A protein surface that mixes greasy side chains with charged ones sets a binder two jobs at once: cover the nonpolar atoms, and give a partner to any polar group that loses its water. The target here, a DUF2249 domain-containing protein from Burkholderiales, spreads such a mixture over helices, strands and loops. The binder is a nanobody, and each new design adds mutations to the current lead, the best design so far. All structures and effects on binding described here come from computation, and none is a laboratory result.

The target sequence is: MKQTVPSIQLDLRMLAPRERHPLIFSAFGELDIGQRLELISDHDPHLLRSHFQIERPGQFAWDDVERGPHTWRVAITKVAAAADTIASAGYCCGGGCGGGA

The starting nanobody, numbered sequentially rather than by an antibody scheme, is: QVQLQESGGGLVQAGGSLRLSCTTSGFTRNLAILSWFRQAPGEEREFVGAIFLKSGSPYYADSVKGRFTISRDNAKNTFYLQMNSLKTEDTAVYYCAAQEFTGSGSSPFFNIVYWGQGTQVTVSS

A model of the two together, with the target as the first chain:
């Protein structure tokens, strides 16, 4: 009964290589927590995974949905927001004592 | 169902300007990306630019950056491609495309959900 996982799909084969990285990271930025970016590629995107580790540490989960040799499909799930997740969640939100229930 | 209709194509001299429109109908509120692609005769379809609807951020292919601008009329379900400083290399059929957030899974490789029929842009010297 639960929803399917919402996702944005990008077919990288329609993009020049220089355009891929910036577009992919902007698309990842569009995701809410729990949403996925699915990528379709004509080559192994292992360098892209390395770039995500450097630029979005702790913010994503990487899942190799299909691994070549002709087509690679990867799902990248947003699992946390940028550094802002630490401070705002703790106290300002008016927690359980607000009686909203 | 979502339908996309391009308009505004035509013949223009190099150095000129042209504005393409893409009007959407039957739209759902789940749209994530609106984009423009083009295809010249005998070539593969080429990404031109996109706008991400949550952030409003535009992105452009290097070949058109600085010359083309994507904008959106929030009230009219219409988005635009303003093309300035046109070159003969810009001659192509231009397509708009729209993508919703969808469930993942068994989708084929080419999962741009909706495509327009295309509008011809011809740039003469």
């Amino acid at each position: 009964m639960k929803q399917t996982v919402p996702s944005i799909q990008l077919d990288l084969r329609m993009l020049a290589p220089r355009e891929r990285h910036p577009l992919i990271f902007s698309a990842f930025g569009e995701l809410d927590i729990g949403q996925r970016l699915e990528l379709i590629s004509d080559h192994d995107p292992h360098l892209l995974r390395s770039h995500f580790q450097i630029e979005r540490p702790g913010q994503f989960a990487w899942d190799d949905v299909e691994r070549g040799p002709h087509t690679w499909r990867v799902a990248i799930t947003k699992v946390a927001a940028a550094a802002d997740t630490i401070a705002s969640a703790g106290y300002c939100c008016g927690g359980g004592c607000g009686g909203g229930a | 169902q979502v339908q996309l209709q391009e308009s505004g194509g035509g013949l223009v001299q190099a150095g000129g300007s042209l504005r393409l429109s893409c009007t959407t109908s039957g739209f759902t509120r789940n749209l994530a990306i609106l984009s423009w692609f083009r295809q010249a005769p005998g070539e593969e379809r080429e990404f031109v630019g996109a706008i991400f609807l949550k952030s409003g951020s535009p992105y452009y292919a290097d070949s058109v950056k600085g010359r083309f601008t994507i904008s959106r009329d929030n009230a009219k379900n219409t988005f635009y491609l303003q093309m300035n400083s046109l070159k003969t290399e810009d001659t192509a059929v231009y397509y708009c495309a729209a993508q919703e957030f969808t469930g993942s899974g068994s989708s084929p490789f080419f999962n741009i959900v909706y495509w327009g029929q295309g509008t011809q842009v011809t740039v003469s010297s």

What does A32E do in CDR1, where Ala32 rests against the target's Ile8? Predicted affinity decreases sharply. The variant has no reliable placement on the target, but a plausible cause is that glutamate puts a larger, charged group against a hydrocarbon side chain that cannot compensate for it.

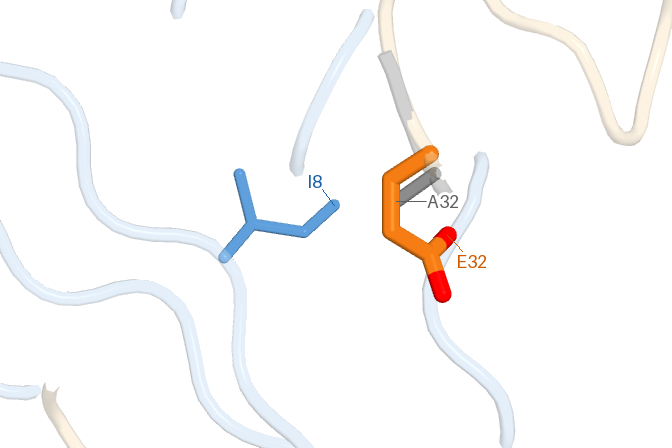
A32E beside target Ile8, with the old side chain in gray, the new one in orange and the target in blue. Dashes in these pictures mark polar contacts in a single prediction; the text counts only contacts that most of the models share.

How does K54I fare in CDR2? Lys54 forms a salt bridge with the target's Asp32, and both touches and hydrogen-bonds to its Glu30. This design ranks far lower, and its binding geometry is uncertain. Isoleucine has no charge to offer these acidic residues, which probably accounts for the loss.

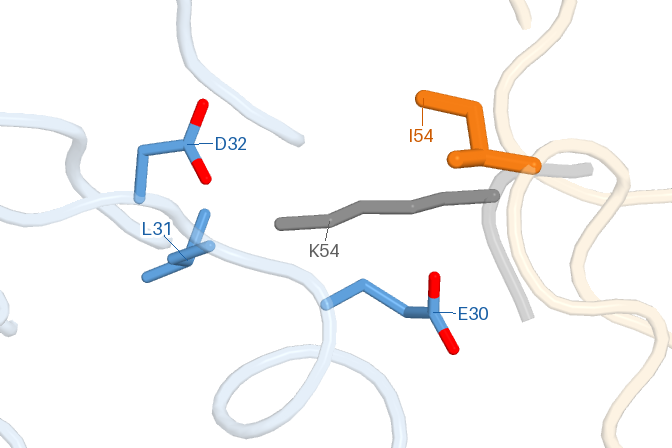
K54I with target residues Glu30, Leu31 and Asp32.

What about F52K, in the same loop? The ring of Phe52 lies along a target helix, against Leu23, Ser26, Ala27 and Glu30. The mutation is predicted to be severely damaging, and no dependable complex emerges. Lysine could in principle pair with Glu30, but a thin, flexible chain is probably a poor replacement for a broad nonpolar face.

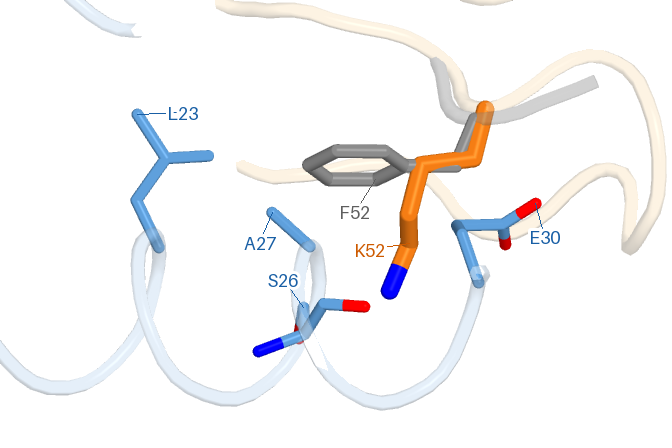
F52K laid onto the earlier pose, with target Leu23, Ser26, Ala27 and Glu30.

What happens with K54N, which puts a neutral, polar residue where lysine meets the target's Glu30 and Asp32? Predicted affinity decreases, and the new contacts cannot be assigned with confidence. Asparagine can donate hydrogen bonds, so the result suggests that lysine's charge or reach matters. The starting design remains the current lead.

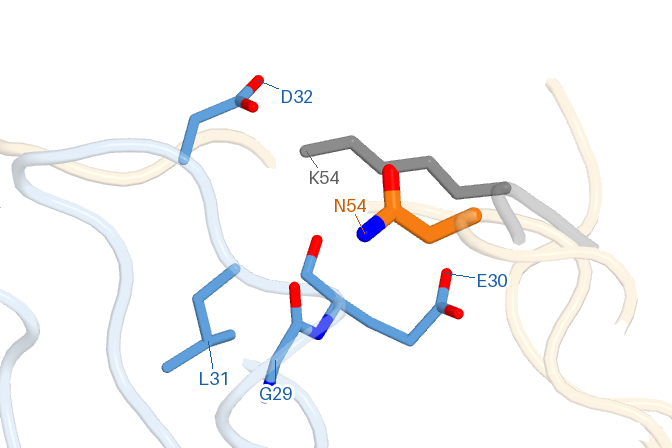
K54N superimposed on the earlier pose, near target Gly29, Glu30, Leu31 and Asp32.

Does F110I matter in CDR3, where Phe110 has no consistent contact with the target? It is predicted to be tolerated, with essentially no change in rank, and is not kept. Ile110 only grazes the target's Gln9, while the binder's Ala61 picks up a contact with target Glu19. The aromatic ring seems dispensable here.

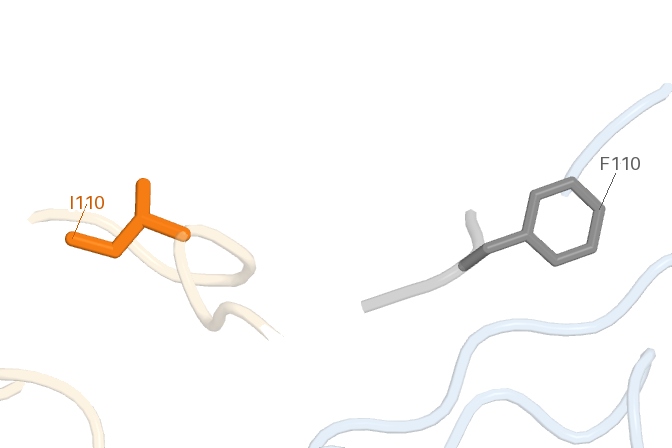
F110I, with the old binder laid onto the new pose and no target residue near enough to draw.

What comes of pairing S107N with I112T in CDR3? Ser107 brushes the target's Gln9, and Ile112 has no lasting target contact. The design ranks higher and becomes the current lead. Neither new residue steadily touches the target, although the backbone of the binder's Ser104 gains a hydrogen bond to target Thr4. The loop may settle differently, but the contacts do not show why, and neither mutation can be credited alone.

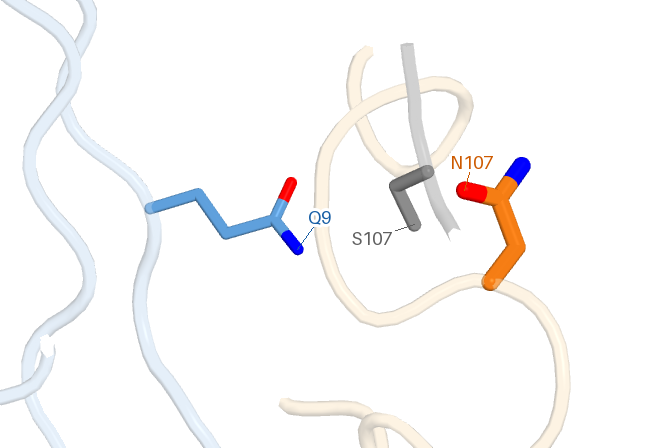
S107N near the target's Gln9.

How does F110V play out, now that Phe110 makes a backbone hydrogen bond to the target's Gln9? The modelled interface improves, and the mutation is kept. Val110 preserves that bond. Elsewhere in the binder, Gln99 meets target Ile8, Thr102 adds a hydrogen bond to target Ser7, and Gly105 replaces Ser104 in bonding to target Thr4. A smaller side chain may help the loop fit. The similar isoleucine made no difference earlier, so either exact size or the intervening mutations could matter.

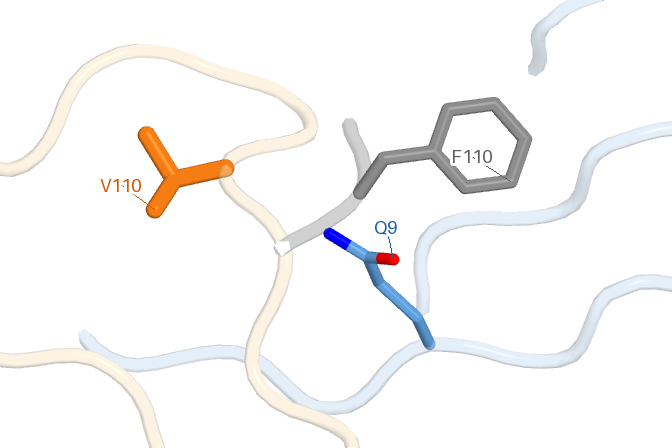
F110V and target Gln9, with the old binder laid onto the new pose.

What is the effect of F101L, at a CDR3 ring that contacts the target's Ser7, Ile8 and Gln35? This design ranks lower. Leu101 touches target Pro6 and Ile8 but no longer Ser7 or Gln35, and the loop loses backbone hydrogen bonds to target Thr4. Leucine likely lacks the span to bridge this surface.

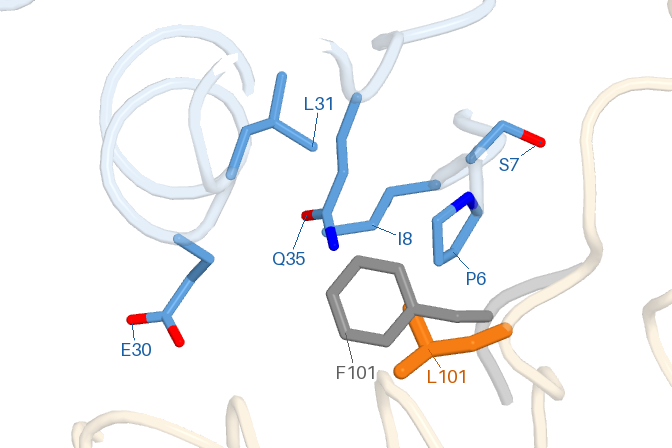
F101L among target residues including Pro6, Ser7, Ile8 and Gln35.

And what does K54N do in the current lead, where Lys54 still lies against the target's Glu30 and pairs with its Asp32? The modelled interface deteriorates badly. Asn54 hydrogen-bonds to the backbone of Glu30, but the salt bridge is gone, as are some CDR3 contacts. A neutral hydrogen bond appears to be no substitute for the charge pair.

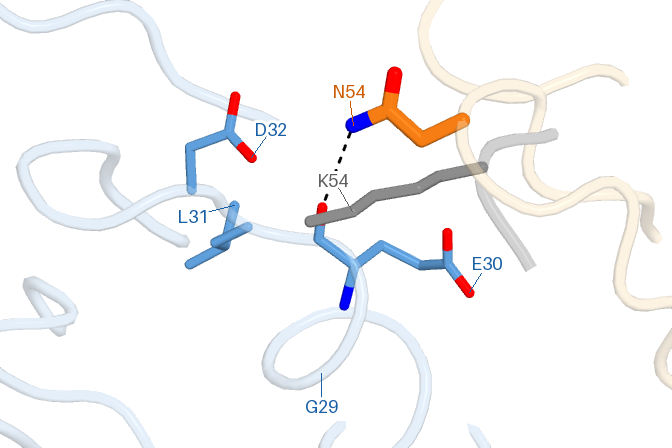
K54N beside the target stretch from Gly29 to Asp32.

What follows from Q99T? In CDR3, Gln99 contacts the target's Ile8 and Gln9 and hydrogen-bonds to the latter's backbone. Predicted affinity increases, making this the current lead. Thr99 hardly reaches either residue, but the binder's Thr112 now bonds to that same backbone. Binder Thr102 and Pro108 settle against target Ser7 and Gln3, respectively, although some hydrogen bonds to Ser7 and Thr4 disappear. The shorter side chain may give its neighbours room to approach.

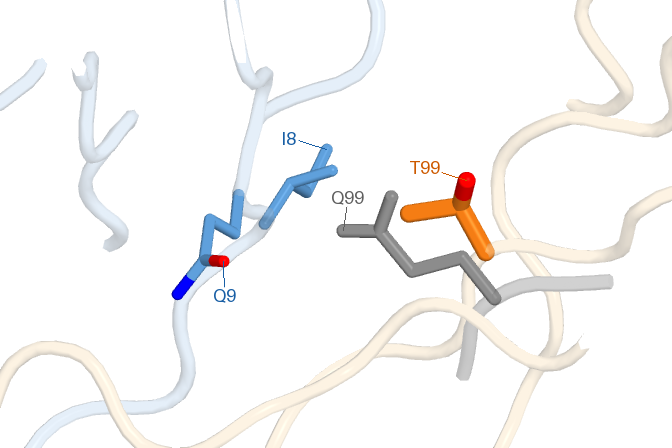
Q99T with the target's Ile8 and Gln9.

How does F109M compare? Phe109 in CDR3 covers the target's Glu38, Ile40, Val65, Arg73 and Val74, while its backbone hydrogen-bonds to Gln9 and Glu38. The swap is predicted to be damaging. Methionine keeps most of this strand surface but loses Ile40 and the backbone bonds. A rigid ring may hold the loop in position better than a flexible chain does.

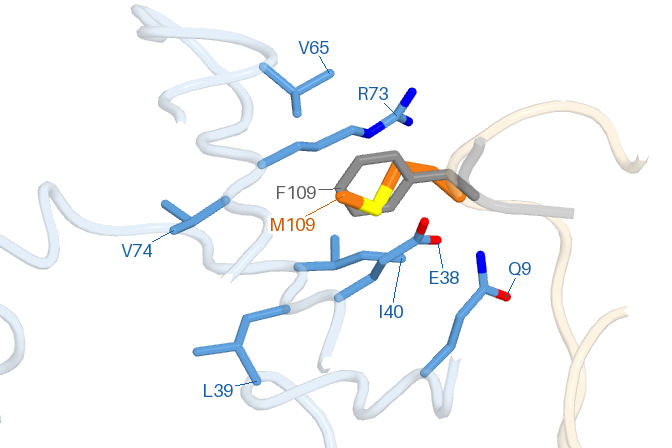
F109M with target residues including Gln9, Glu38, Ile40, Val65 and Arg73.

What do E100L and S106F do together in CDR3, where Glu100 only skims the target's Ser7 and Ser106 its Gln3? The pair ranks higher, and both are carried forward. Leu100 stays at the fringe of target Ser7 and Ile8, whereas Phe106 lies across target Glu38, Leu39, Ile40, Val65, Arg73 and Val74. The binder's Gly105 switches its hydrogen bond from target Thr4 to Glu38, suggesting a rearranged loop. Burial of the new ring is an appealing explanation, though neither mutation is tested alone.

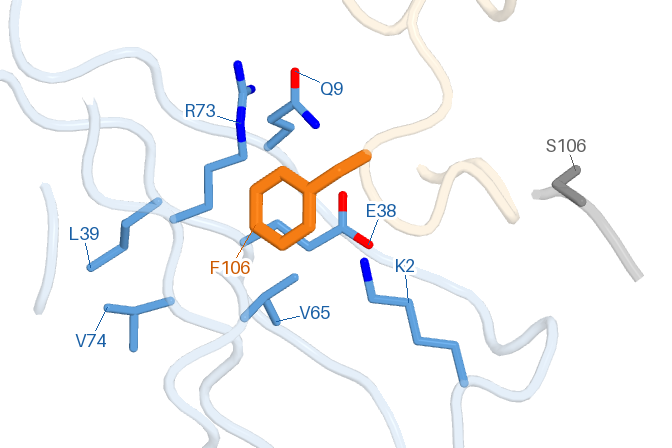
S106F with target residues including Glu38, Leu39, Val65, Arg73 and Val74, the old binder laid onto the new pose.

What does an added hydroxyl do? F52Y places one on the ring that covers the target's Leu23, Ser26, Ala27 and Glu30. Predicted affinity decreases steeply. Tyr52 retains those contacts and even hydrogen-bonds to the backbone of Leu23, so the contacts do not explain the result. Crowding, or the cost of stripping water from the hydroxyl, may be responsible.

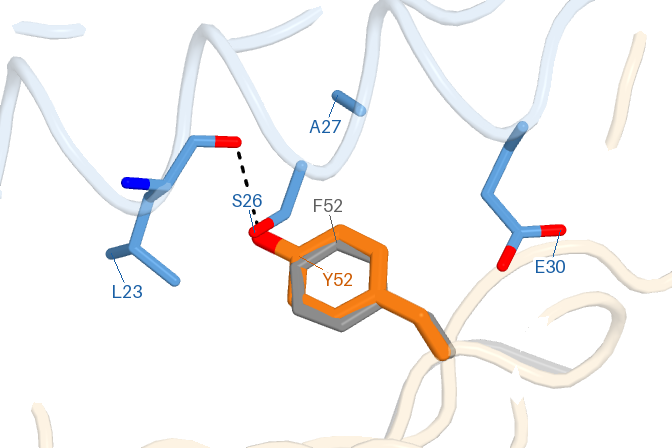
F52Y against target Leu23, Ser26, Ala27 and Glu30.

How does K54I behave alongside the altered CDR3, with Lys54 still engaging the target's Glu30 and Asp32? It again ranks far lower, without a trustworthy bound arrangement. As with asparagine, the likeliest cause is the missing positive charge.

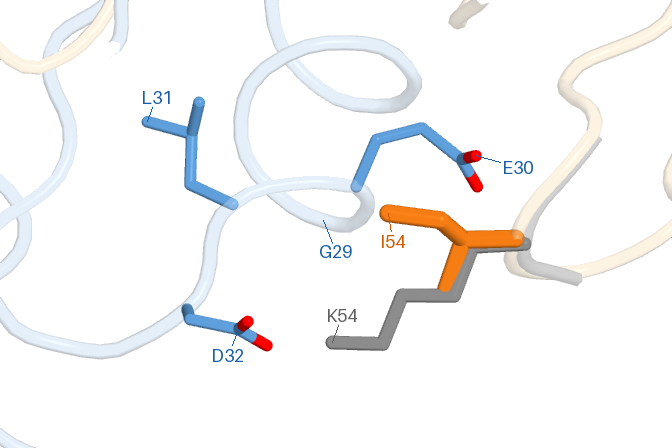
K54I overlaid on the earlier pose, with target Gly29, Glu30, Leu31 and Asp32.

What about Y59N, which removes a CDR2 ring from the target's Pro22 and Leu23? Predicted affinity is about unchanged, so the current lead keeps tyrosine. Asn59 gives up Pro22 but still touches Leu23 and hydrogen-bonds to target Ser26. The polar contact may offset the lost packing.

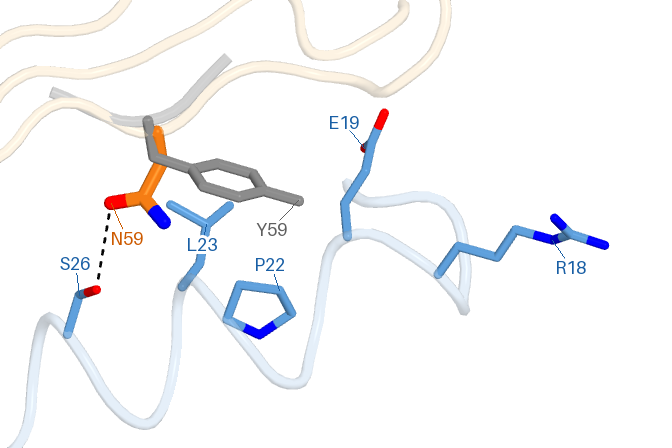
Y59N near target Arg18, Glu19, Pro22, Leu23 and Ser26.

What happens when F52T is combined with G103Y? Phe52 sits on the target helix around Leu23 and Ala27, while Gly103 in CDR3 lightly touches target Thr4 and Val5. The combination is predicted to be highly damaging and yields no clear binding mode. Losing Phe52 would fit the other results at that position, but the new tyrosine could also contribute.

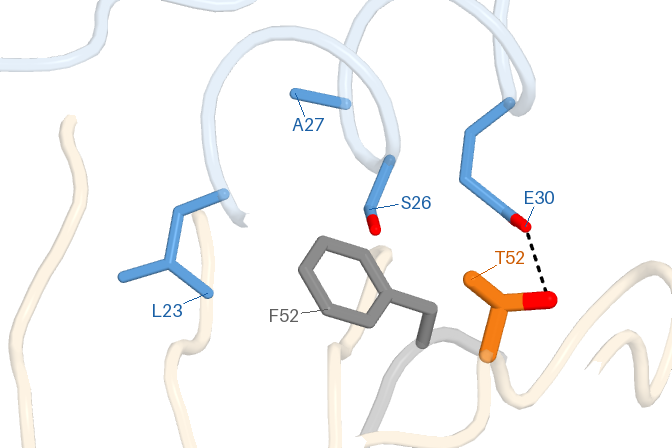
F52T with the target's Leu23, Ser26, Ala27 and Glu30.

What does G103L do by itself, at that same glycine bordering the target's Thr4 and Val5? The modelled interface improves, and the mutation is kept. Leu103 nestles against target Thr4, Val5 and Pro6, while the binder's Thr102 and Ser104 gain hydrogen bonds to target Ser7 and Gln9, respectively. Leucine probably covers nonpolar surface that glycine leaves exposed.

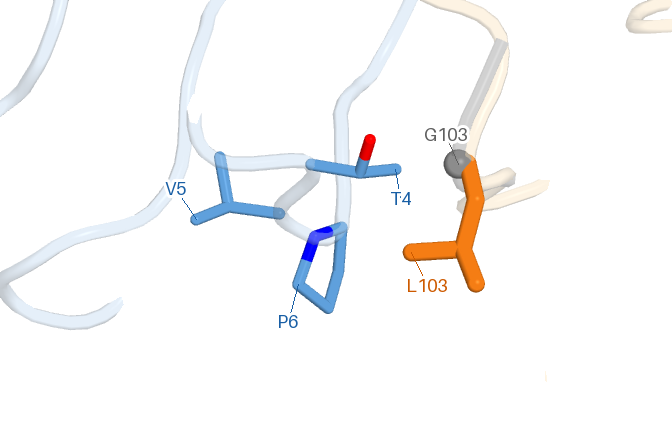
G103L beside target Thr4, Val5 and Pro6.

This design is the best overall. It carries Q99T, E100L, G103L, S106F, S107N, F110V and I112T, ranks far higher than the start, and has a confidently predicted interface.

Its sequence is: QVQLQESGGGLVQAGGSLRLSCTTSGFTRNLAILSWFRQAPGEEREFVGAIFLKSGSPYYADSVKGRFTISRDNAKNTFYLQMNSLKTEDTAVYYCAATLFTLSGFNPFVNTVYWGQGTQVTVSS

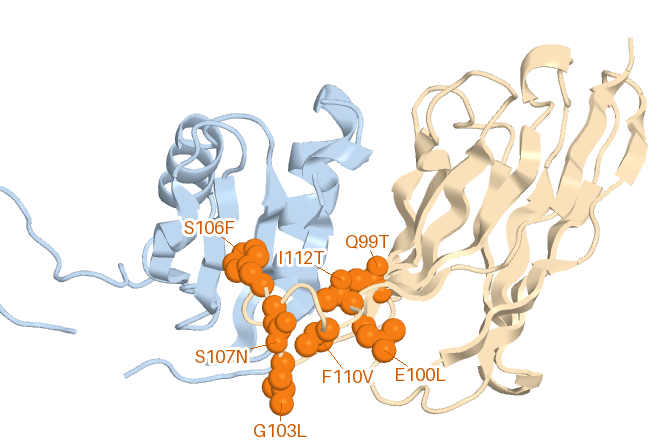
The final complex, with the target in pale blue, the binder in pale orange and the mutated side chains as orange spheres.

So what does this target want from a binder? In CDR2, the predictions favor phenylalanine at position 52, against the target helix bearing Leu23 and Ala27, and a long, positive side chain at 54, where lysine pairs with target Asp32. The binder's Leu53 and Ser55 add hydrogen bonds to target Glu30, while position 59 tolerates losing its ring. The framework also takes part, though it goes untested: Phe37, Phe47 and Trp115 cover the region around target Met14 and Leu15, and Asp62 pairs with target Arg18.

In CDR3, the predictions favor hydrophobic side chains supported by hydrogen bonds along the loop: Phe101 around target Ile8 and Gln35, Leu103 along target Thr4 to Pro6, and an aromatic ring on the strand patch around target Ile40 and Val65. Phe109 covers that patch in earlier leads, and Phe106 does so in the final design. Compact residues suit binder positions 99 and 110, apparently by helping the loop fit.

The changes to avoid, on these predictions, are a bulky charge in place of the binder's Ala32, a polar or charged group at 52, a neutral residue at 54, and aliphatic replacements for the CDR3 rings that lie on the target.